Engineer: The target is a CYTH domain-containing protein from Paenibacillus: MAQEIERKWLLEAGELNVPGELKVIREQRIEQTYLAIHEAEELRIRAITDLGSGEVIHTHTFKRGWGIAREEVEYTISEGLYDQMIRLSGTTPLLKVRTTAELDGLHLEIDRYEQLDMTVVEVEFGSMAEAERFEPPAWFGLDISTNRSYSNKKVWQDLNPGR

The starting binder is a nanobody, numbered sequentially along its chain: QVQLVESGGGVVQTGDSLMLSCTVSGHTSSVNAMGWFRQTPRKQREFVAAIIVSTDLKIYGNSVKGRFTVSRDNAKNMVYLRMNSLKPEDTAVYFCAVAVSRQGYTLSAKDYDYWGQGTQVTVSS

Predicted structure:
Amino acid sequence: MAQEIERKWLLEAGELNVPGELKVIREQRIEQTYLAIHEAEELRIRAITDLGSGEVIHTHTFKRGWGIAREEVEYTISEGLYDQMIRLSGTTPLLKVRTTAELDGLHLEIDRYEQLDMTVVEVEFGSMAEAERFEPPAWFGLDISTNRSYSNKKVWQDLNPGR
Amino acid sequence: QVQLVESGGGVVQTGDSLMLSCTVSGHTSSVNAMGWFRQTPRKQREFVAAIIVSTDLKIYGNSVKGRFTVSRDNAKNMVYLRMNSLKPEDTAVYFCAVAVSRQGYTLSAKDYDYWGQGTQVTVSS
Repeated sequence: MAQEIERKWLLEAGELNVPGELKVIREQRIEQTYLAIHEAEELRIRAITDLGSGEVIHTHTFKRGWGIAREEVEYTISEGLYDQMIRLSGTTPLLKVRTTAELDGLHLEIDRYEQLDMTVVEVEFGSMAEAERFEPPAWFGLDISTNRSYSNKKVWQDLNPGR
Repeated sequence: QVQLVESGGGVVQTGDSLMLSCTVSGHTSSVNAMGWFRQTPRKQREFVAAIIVSTDLKIYGNSVKGRFTVSRDNAKNMVYLRMNSLKPEDTAVYFCAVAVSRQGYTLSAKDYDYWGQGTQVTVSS
């Protein structure tokens, strides 16, 4: 089980104010469904469409932990298995589009949510020390890294009341 | 094989608003980004704003932060630049531009493949 260390910031009005060469690497549409959420543990599936090629992959992810450092197991699944799980779930997926970009050596994942007015920039780190020392550029907004109200599972739960 | 025509330029007063339009036609299915640039006689073209088409991510240059808004209308193949709180420093020829399909691209002027002819905006004091 690998450790994922990431911090997140809210971008005001879904906008970037960048001083130069933003390099766009990938553009993806992500459909995300939670199969189980219990305490610090979650199981989710995704359909990820590359918006340049049209290729779709499907993944299953287990995460455990709180805060910016969590244990993660992720692997691809077949489309058939994905479809079976979606039908069994009967829920509304969380929908977002992701721009993966580089700016001044910084690798950014910028997610625009399709079902609410929210845009988030995410940065992944190799260690807790690096994450804690990182000073975000001024155009990053509110740090939401440990705010559960902005977590993807909370957003998904809000889309699926009574689930 | 993409054609761009800007409109909406003119002479306005400090503090006014103005909306520029760009009609994008031709082989538009390959467009990755739509952008606005501006140029004064002695300077390189300055990045103003852009939209990443597939994700609708909007990007602005520092000099126009909070004053300008880029948007698009897919049904009409139009891109817009709404300019609020205009200043004399915003006086320039404004160009729309598009970047077409490739892996990995920047939003700098050199990576835009097709350009309009430009529209003059003059902001008097």

Analyst: All structures and binding changes here are computed predictions, with no measurement to confirm them.

Engineer: Does Ser101Asn/Tyr112Phe improve this binder's affinity?

Analyst: Yes, predicted affinity improves, making this the best design so far. Neither CDR3 position touches the target steadily, before or after, so direct contacts don't explain it. Elsewhere, binder Lys58 gains a backbone hydrogen bond with target Gly14, and binder Ile59 gains packing against target Val18 and Leu22, while binder Ser54 and Thr55 lose some packing.

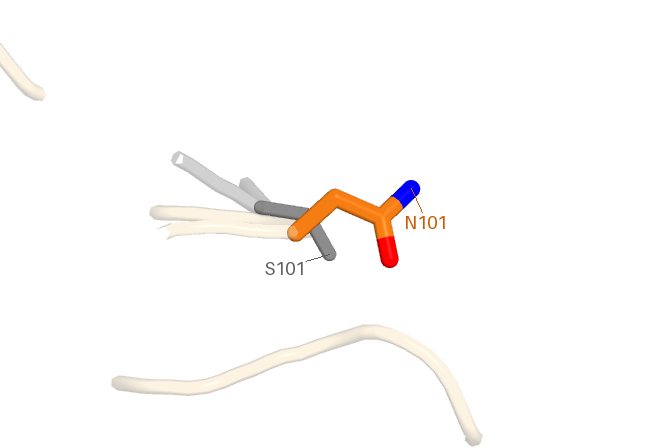
Ser101Asn has no target residue near enough to draw; close-ups show old side chains gray, new ones orange and target residues blue. These views use one predicted model apiece and draw its polar contacts as dashes; the text follows the consensus of the predictions, so the two can differ.

Engineer: What's the effect of Ser54Gly/Thr106Arg on binding?

Analyst: Strongly negative in the prediction. Ser54 in CDR2 hydrogen-bonds to target Glu27, while Thr106 in CDR3 hydrogen-bonds to target Glu21 and lies against target Lys23. The candidate cannot be placed reliably on the target. Glycine may loosen its loop, or arginine may repel that lysine.

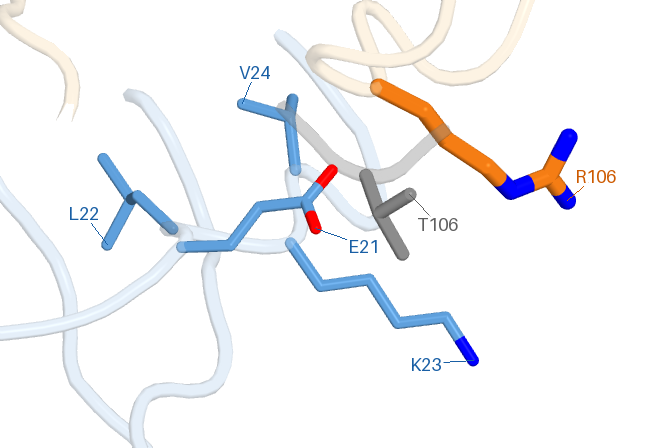
Thr106Arg is shown with target Glu21, Leu22, Lys23 and Val24.

Engineer: For Leu57Tyr, which way does binding move?

Analyst: Sharply downward, as modelled. This CDR2 leucine nestles against target Leu16, Thr99 and Ile110, a largely nonpolar patch. With tyrosine, no dependable binding arrangement emerges, perhaps because its ring and hydroxyl are too bulky or polar for the site.

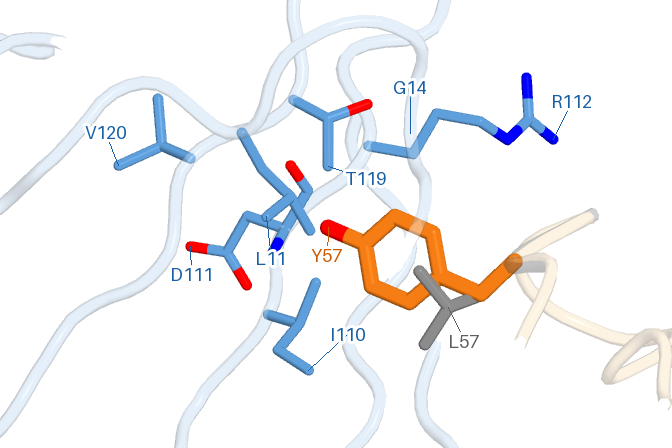
Leu57Tyr is overlaid on the earlier pose, near target Leu11, Gly14, Ile110 and Arg112.

Engineer: How would you characterise Tyr105Leu?

Analyst: Very unfavourable for predicted binding. This CDR3 position keeps its backbone hydrogen bond with target Val24, but leucine loses the ring's packing against that valine. Binder Thr106 and Ser108 also lose hydrogen bonds to target Glu21. Backbone pairing alone appears insufficient here.

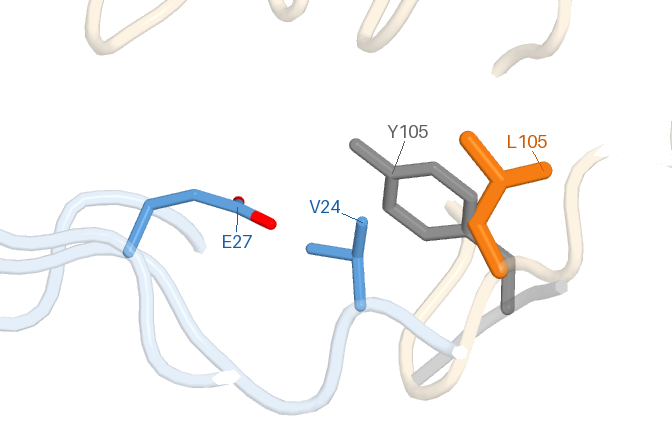
Tyr105Leu is shown with target Val24 and Glu27.

Engineer: Does Ile59Asn/Leu107Asp improve affinity?

Analyst: No, predicted affinity drops steeply. Ile59 in CDR2 contacts target Leu16, Val18 and Leu22, and Leu107 in CDR3 meets that same Leu22 through packing and a backbone hydrogen bond. The candidate has no trustworthy pose. Polar replacements probably shed water at a cost these nonpolar partners cannot repay, though either mutation could be responsible.

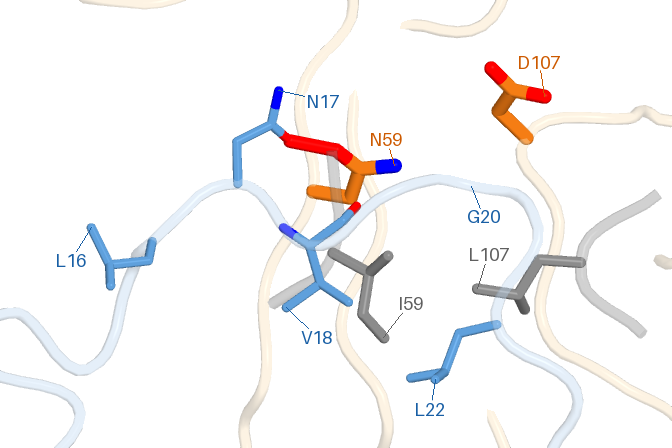
Ile59Asn/Leu107Asp is shown with target Leu16, Val18 and Leu22.

Engineer: What does Leu57Asp/Ile59Leu do to binding?

Analyst: The computed effect is strongly negative. Both original side chains rest on the nonpolar surface around target Leu16, and the new complex is too uncertain to read contacts from. Burying aspartate's charge seems the likelier problem, but the altered branching at binder position 59 may also matter.

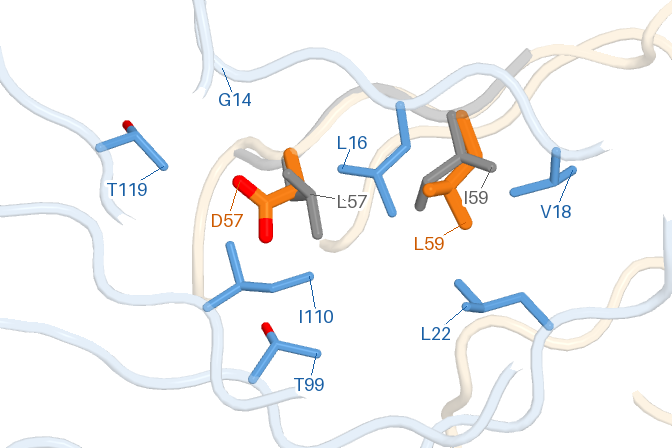
Leu57Asp/Ile59Leu is overlaid on the earlier pose, near target Leu16, Val18, Leu22, Thr99 and Ile110.

Engineer: Which direction does binding take with Ser54Ala/Thr55Ile?

Analyst: Upward: predicted binding improves, and both CDR2 mutations join the best design so far. Ala54 gives up serine's hydrogen bond to target Glu27 and only grazes the surface. Thr55 touches target Val97 and hydrogen-bonds with target Thr99 and Arg112, whereas Ile55 packs against all of these and target Ile110. Binder Tyr105 gains packing against target Glu27, although contacts with target Glu21 and Leu22 are lost elsewhere. Broader nonpolar packing plausibly outweighs the lost hydrogen bonds, but neither mutation can take sole credit.

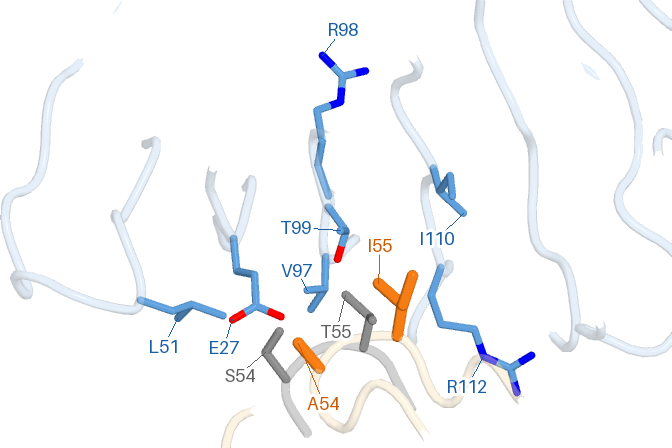
Ser54Ala/Thr55Ile is shown with target Glu27, Val97, Thr99, Ile110 and Arg112.

Engineer: Characterise the effect of Asn32Asp/Thr106Leu.

Analyst: Unfavourable: modelled binding suffers greatly. Asn32 in CDR1 hydrogen-bonds to target Glu27, and binder Thr106 leans on target Lys23. The candidate finds no convincing placement. Aspartate would bring a negative charge beside the glutamate, a plausible penalty, though leucine's share is unknown.

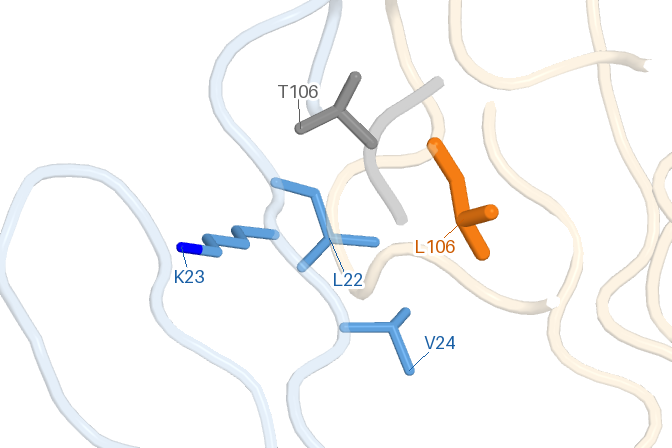
Thr106Leu is overlaid on the earlier pose, near target Leu22, Lys23 and Val24.

Engineer: Can you tell me whether Leu57Ile improves affinity?

Analyst: Predicted affinity is about steady, so leucine stays. In the best design so far, it touches target Gly14, Glu15 and Leu16, while isoleucine touches target Leu11, Gly14, Leu16 and Ile110. The site seems to accept another nonpolar side chain of the same size.

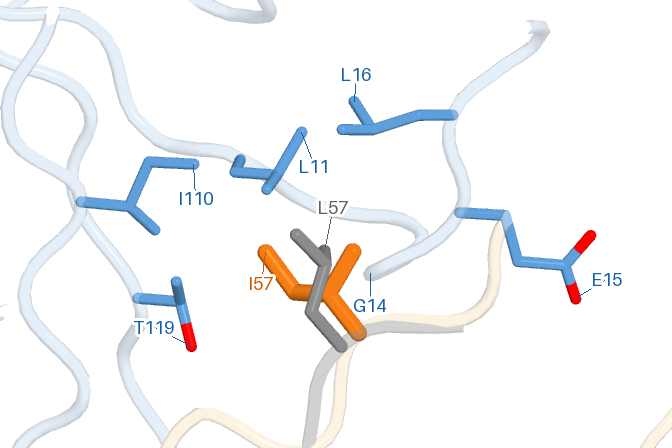
Leu57Ile is shown with target Leu11, Gly14, Glu15, Leu16 and Ile110.

Engineer: What's the effect of Gly104Ser/Tyr105Leu?

Analyst: Strongly negative for predicted binding. Gly104 in CDR3 only brushes the target, and serine adds a hydrogen bond to the backbone of target Val24. Leu105 keeps its backbone pairing but lacks tyrosine's packing against target Val24 and Glu27 and its hydrogen bond to that glutamate. Tyr105Leu also fares badly alone, so the missing tyrosine is the likely cause.

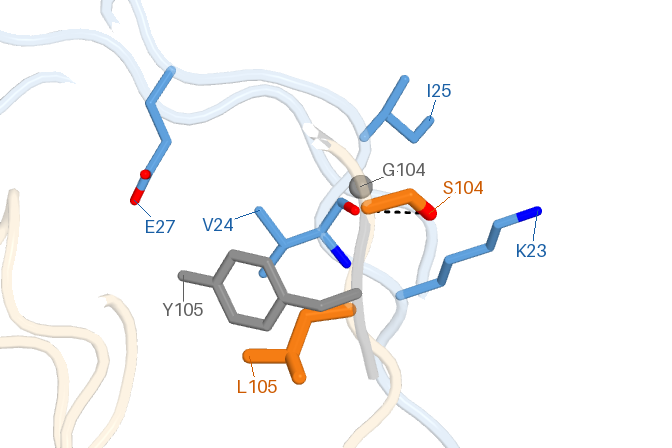
Gly104Ser/Tyr105Leu is shown with target Lys23, Val24, Ile25 and Glu27.

Engineer: For Ala54Pro/Ile55Val, what is the direction of any change?

Analyst: Downward: computed binding deteriorates greatly. Proline gains contact with target Leu51. The shorter valine still reaches target Val97 and Arg112, adding a backbone hydrogen bond to the latter, but loses target Thr99 and Ile110. Target Glu27 also loses its hydrogen bond from binder Asn32 and packing from binder Tyr105. Valine may underfill the site, or proline may distort the loop.

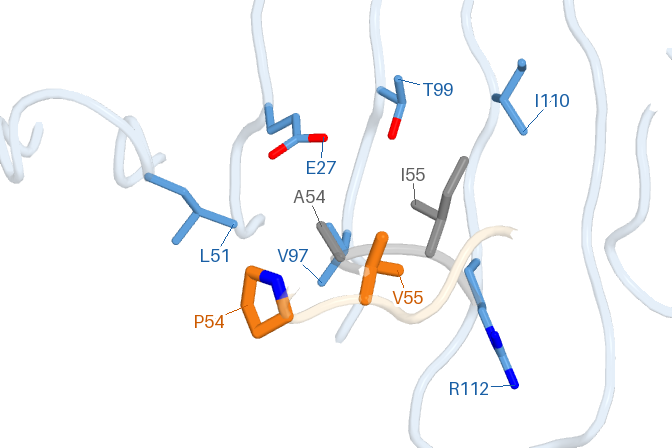
Ala54Pro/Ile55Val is shown with target Glu27, Leu51, Val97, Thr99, Ile110 and Arg112.

Engineer: How would you describe the effect of Arg102Ala?

Analyst: Unfavourable: predicted binding weakens. This CDR3 arginine makes only glancing contact with target Glu27. Alanine touches target Gly52 instead, and binder Tyr105 loses its packing against the glutamate. Arginine may supply longer-range attraction or support the loop's shape.

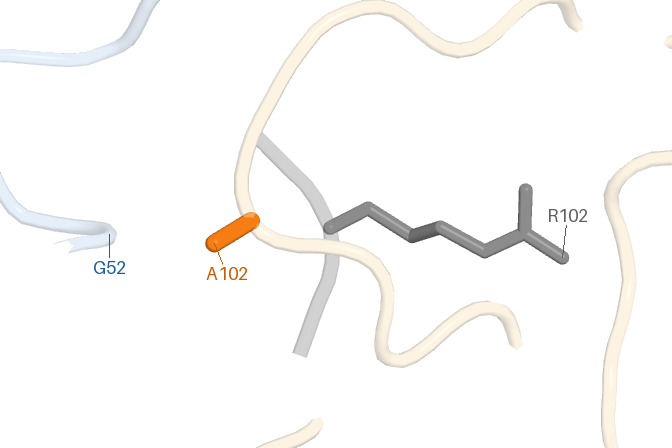
Arg102Ala is shown with target Gly52.

Engineer: Does Leu57Asn/Thr106Val improve affinity?

Analyst: No, expected affinity falls sharply. Binder Leu57 lies along target Gly14, Glu15 and Leu16, and binder Thr106 against target Lys23, but the candidate has no reliable pose to compare. Asparagine may be too polar for leucine's site, while valine removes threonine's hydroxyl. Their effects cannot be separated.

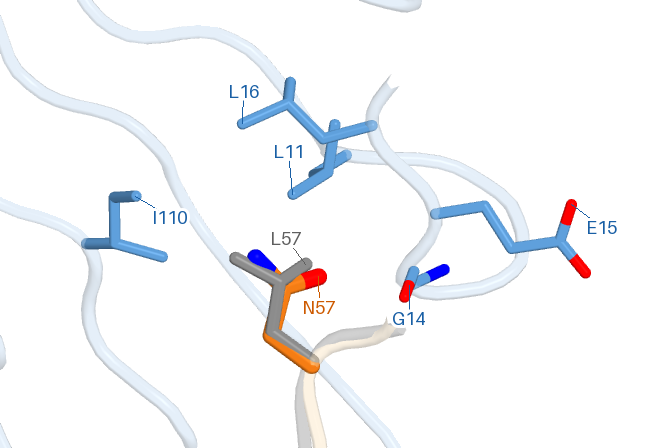
Leu57Asn is overlaid on the earlier pose, near target Leu11, Gly14, Glu15, Leu16 and Ile110.

Engineer: What's the effect of Leu57Glu by itself?

Analyst: Strongly negative, as predicted binding goes. Leucine's contacts along target Gly14, Glu15 and Leu16 give way to an uncertain placement. Glutamate would put a charge beside both nonpolar and acidic target side chains, which supports the inference that this position needs to stay hydrophobic.

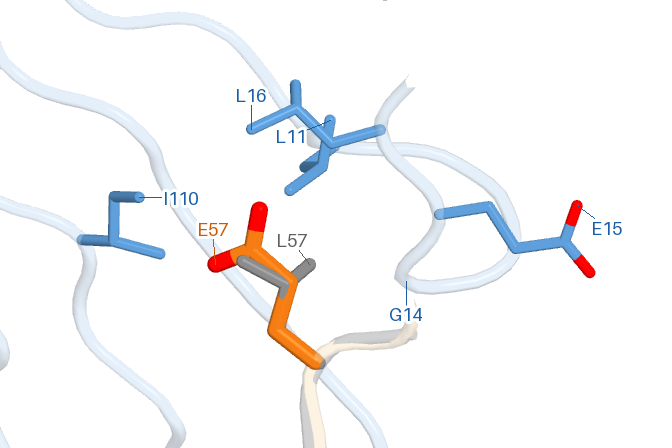
Leu57Glu is overlaid on the earlier pose, near target Leu11, Gly14, Glu15, Leu16 and Ile110.

Engineer: Which way does binding go with Asn32His/Tyr105Val?

Analyst: Far downward in the prediction. Histidine preserves the hydrogen bond to target Glu27 and adds packing there and on target Val24. Binder Val105 retains only its backbone pairing, and binder Ile59 loses target Val18. A new salt bridge from binder Arg102 to target Glu27 and a backbone bond from binder Gly104 to target Val24 do not compensate. Losing tyrosine again looks costly, although histidine may contribute.

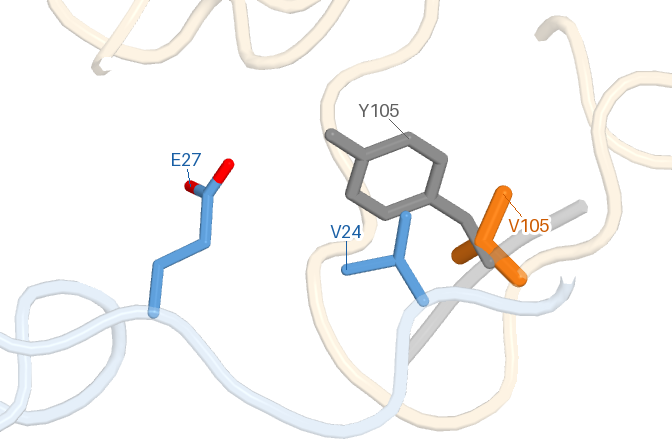
Tyr105Val is shown with target Val24 and Glu27.

Engineer: Characterise the effect of Gly104Gln.

Analyst: Favourable: predicted binding improves, and the mutation is kept. Glycine scarcely reaches target Val24 and Ile25, whereas glutamine packs against that isoleucine. Its methylene groups probably cover nonpolar surface while its amide can stay in water.

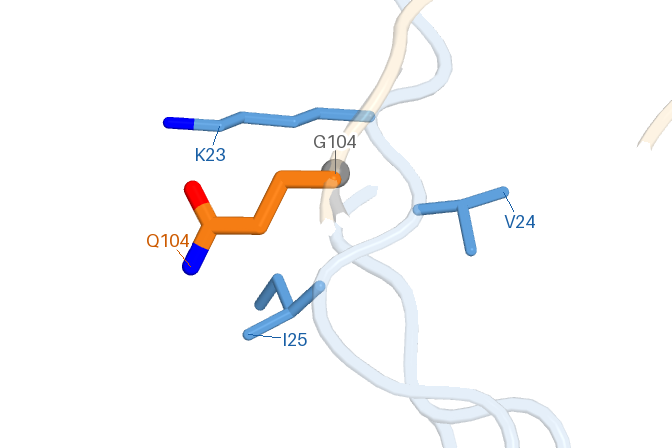
Gly104Gln is shown with target Lys23, Val24 and Ile25.

Engineer: Which design comes out best overall?

Analyst: The one carrying Ser54Ala/Thr55Ile/Ser101Asn/Gly104Gln/Tyr112Phe, with a confidently modelled interface and far better predicted binding than the start: QVQLVESGGGVVQTGDSLMLSCTVSGHTSSVNAMGWFRQTPRKQREFVAAIIVAIDLKIYGNSVKGRFTVSRDNAKNMVYLRMNSLKPEDTAVYFCAVAVNRQQYTLSAKDFDYWGQGTQVTVSS

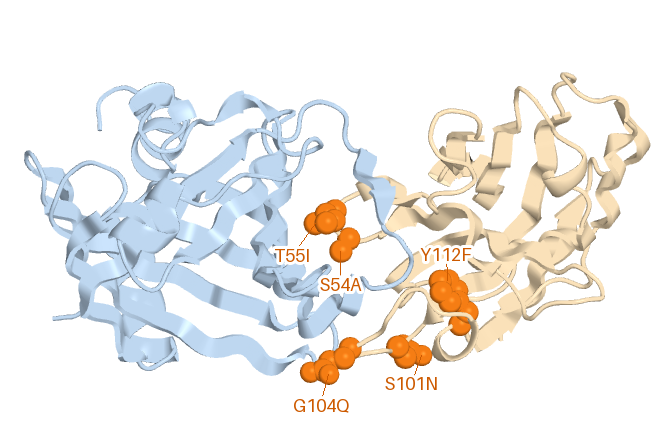
The whole final complex shows the target pale blue, the binder pale orange and side chains that differ from the start as orange spheres.

Engineer: What does this target want from a binder?

Analyst: The predictions favour nonpolar packing from CDR2: isoleucine at 55, alongside alanine at 54, against target Val97, Thr99, Ile110 and Arg112, and leucine or isoleucine at 57 against target Leu16. Binder Ile59 against target Val18 also seems worth keeping, though the evidence comes from paired mutations.

In CDR3, they favour glutamine at 104 against target Ile25, arginine over alanine at 102, and tyrosine at 105, which combines backbone pairing, packing and hydrogen bonding across target Val24 and Glu27. Binder Asn32 supplies another hydrogen bond to that glutamate.

They argue against charge or a bulky ring at binder position 57 and smaller aliphatic residues at 105. Less certainly, because these changes come in pairs, they disfavour polar residues at 59 and 107, aspartate at 32, glycine or proline at 54, valine at 55, and replacing Thr106.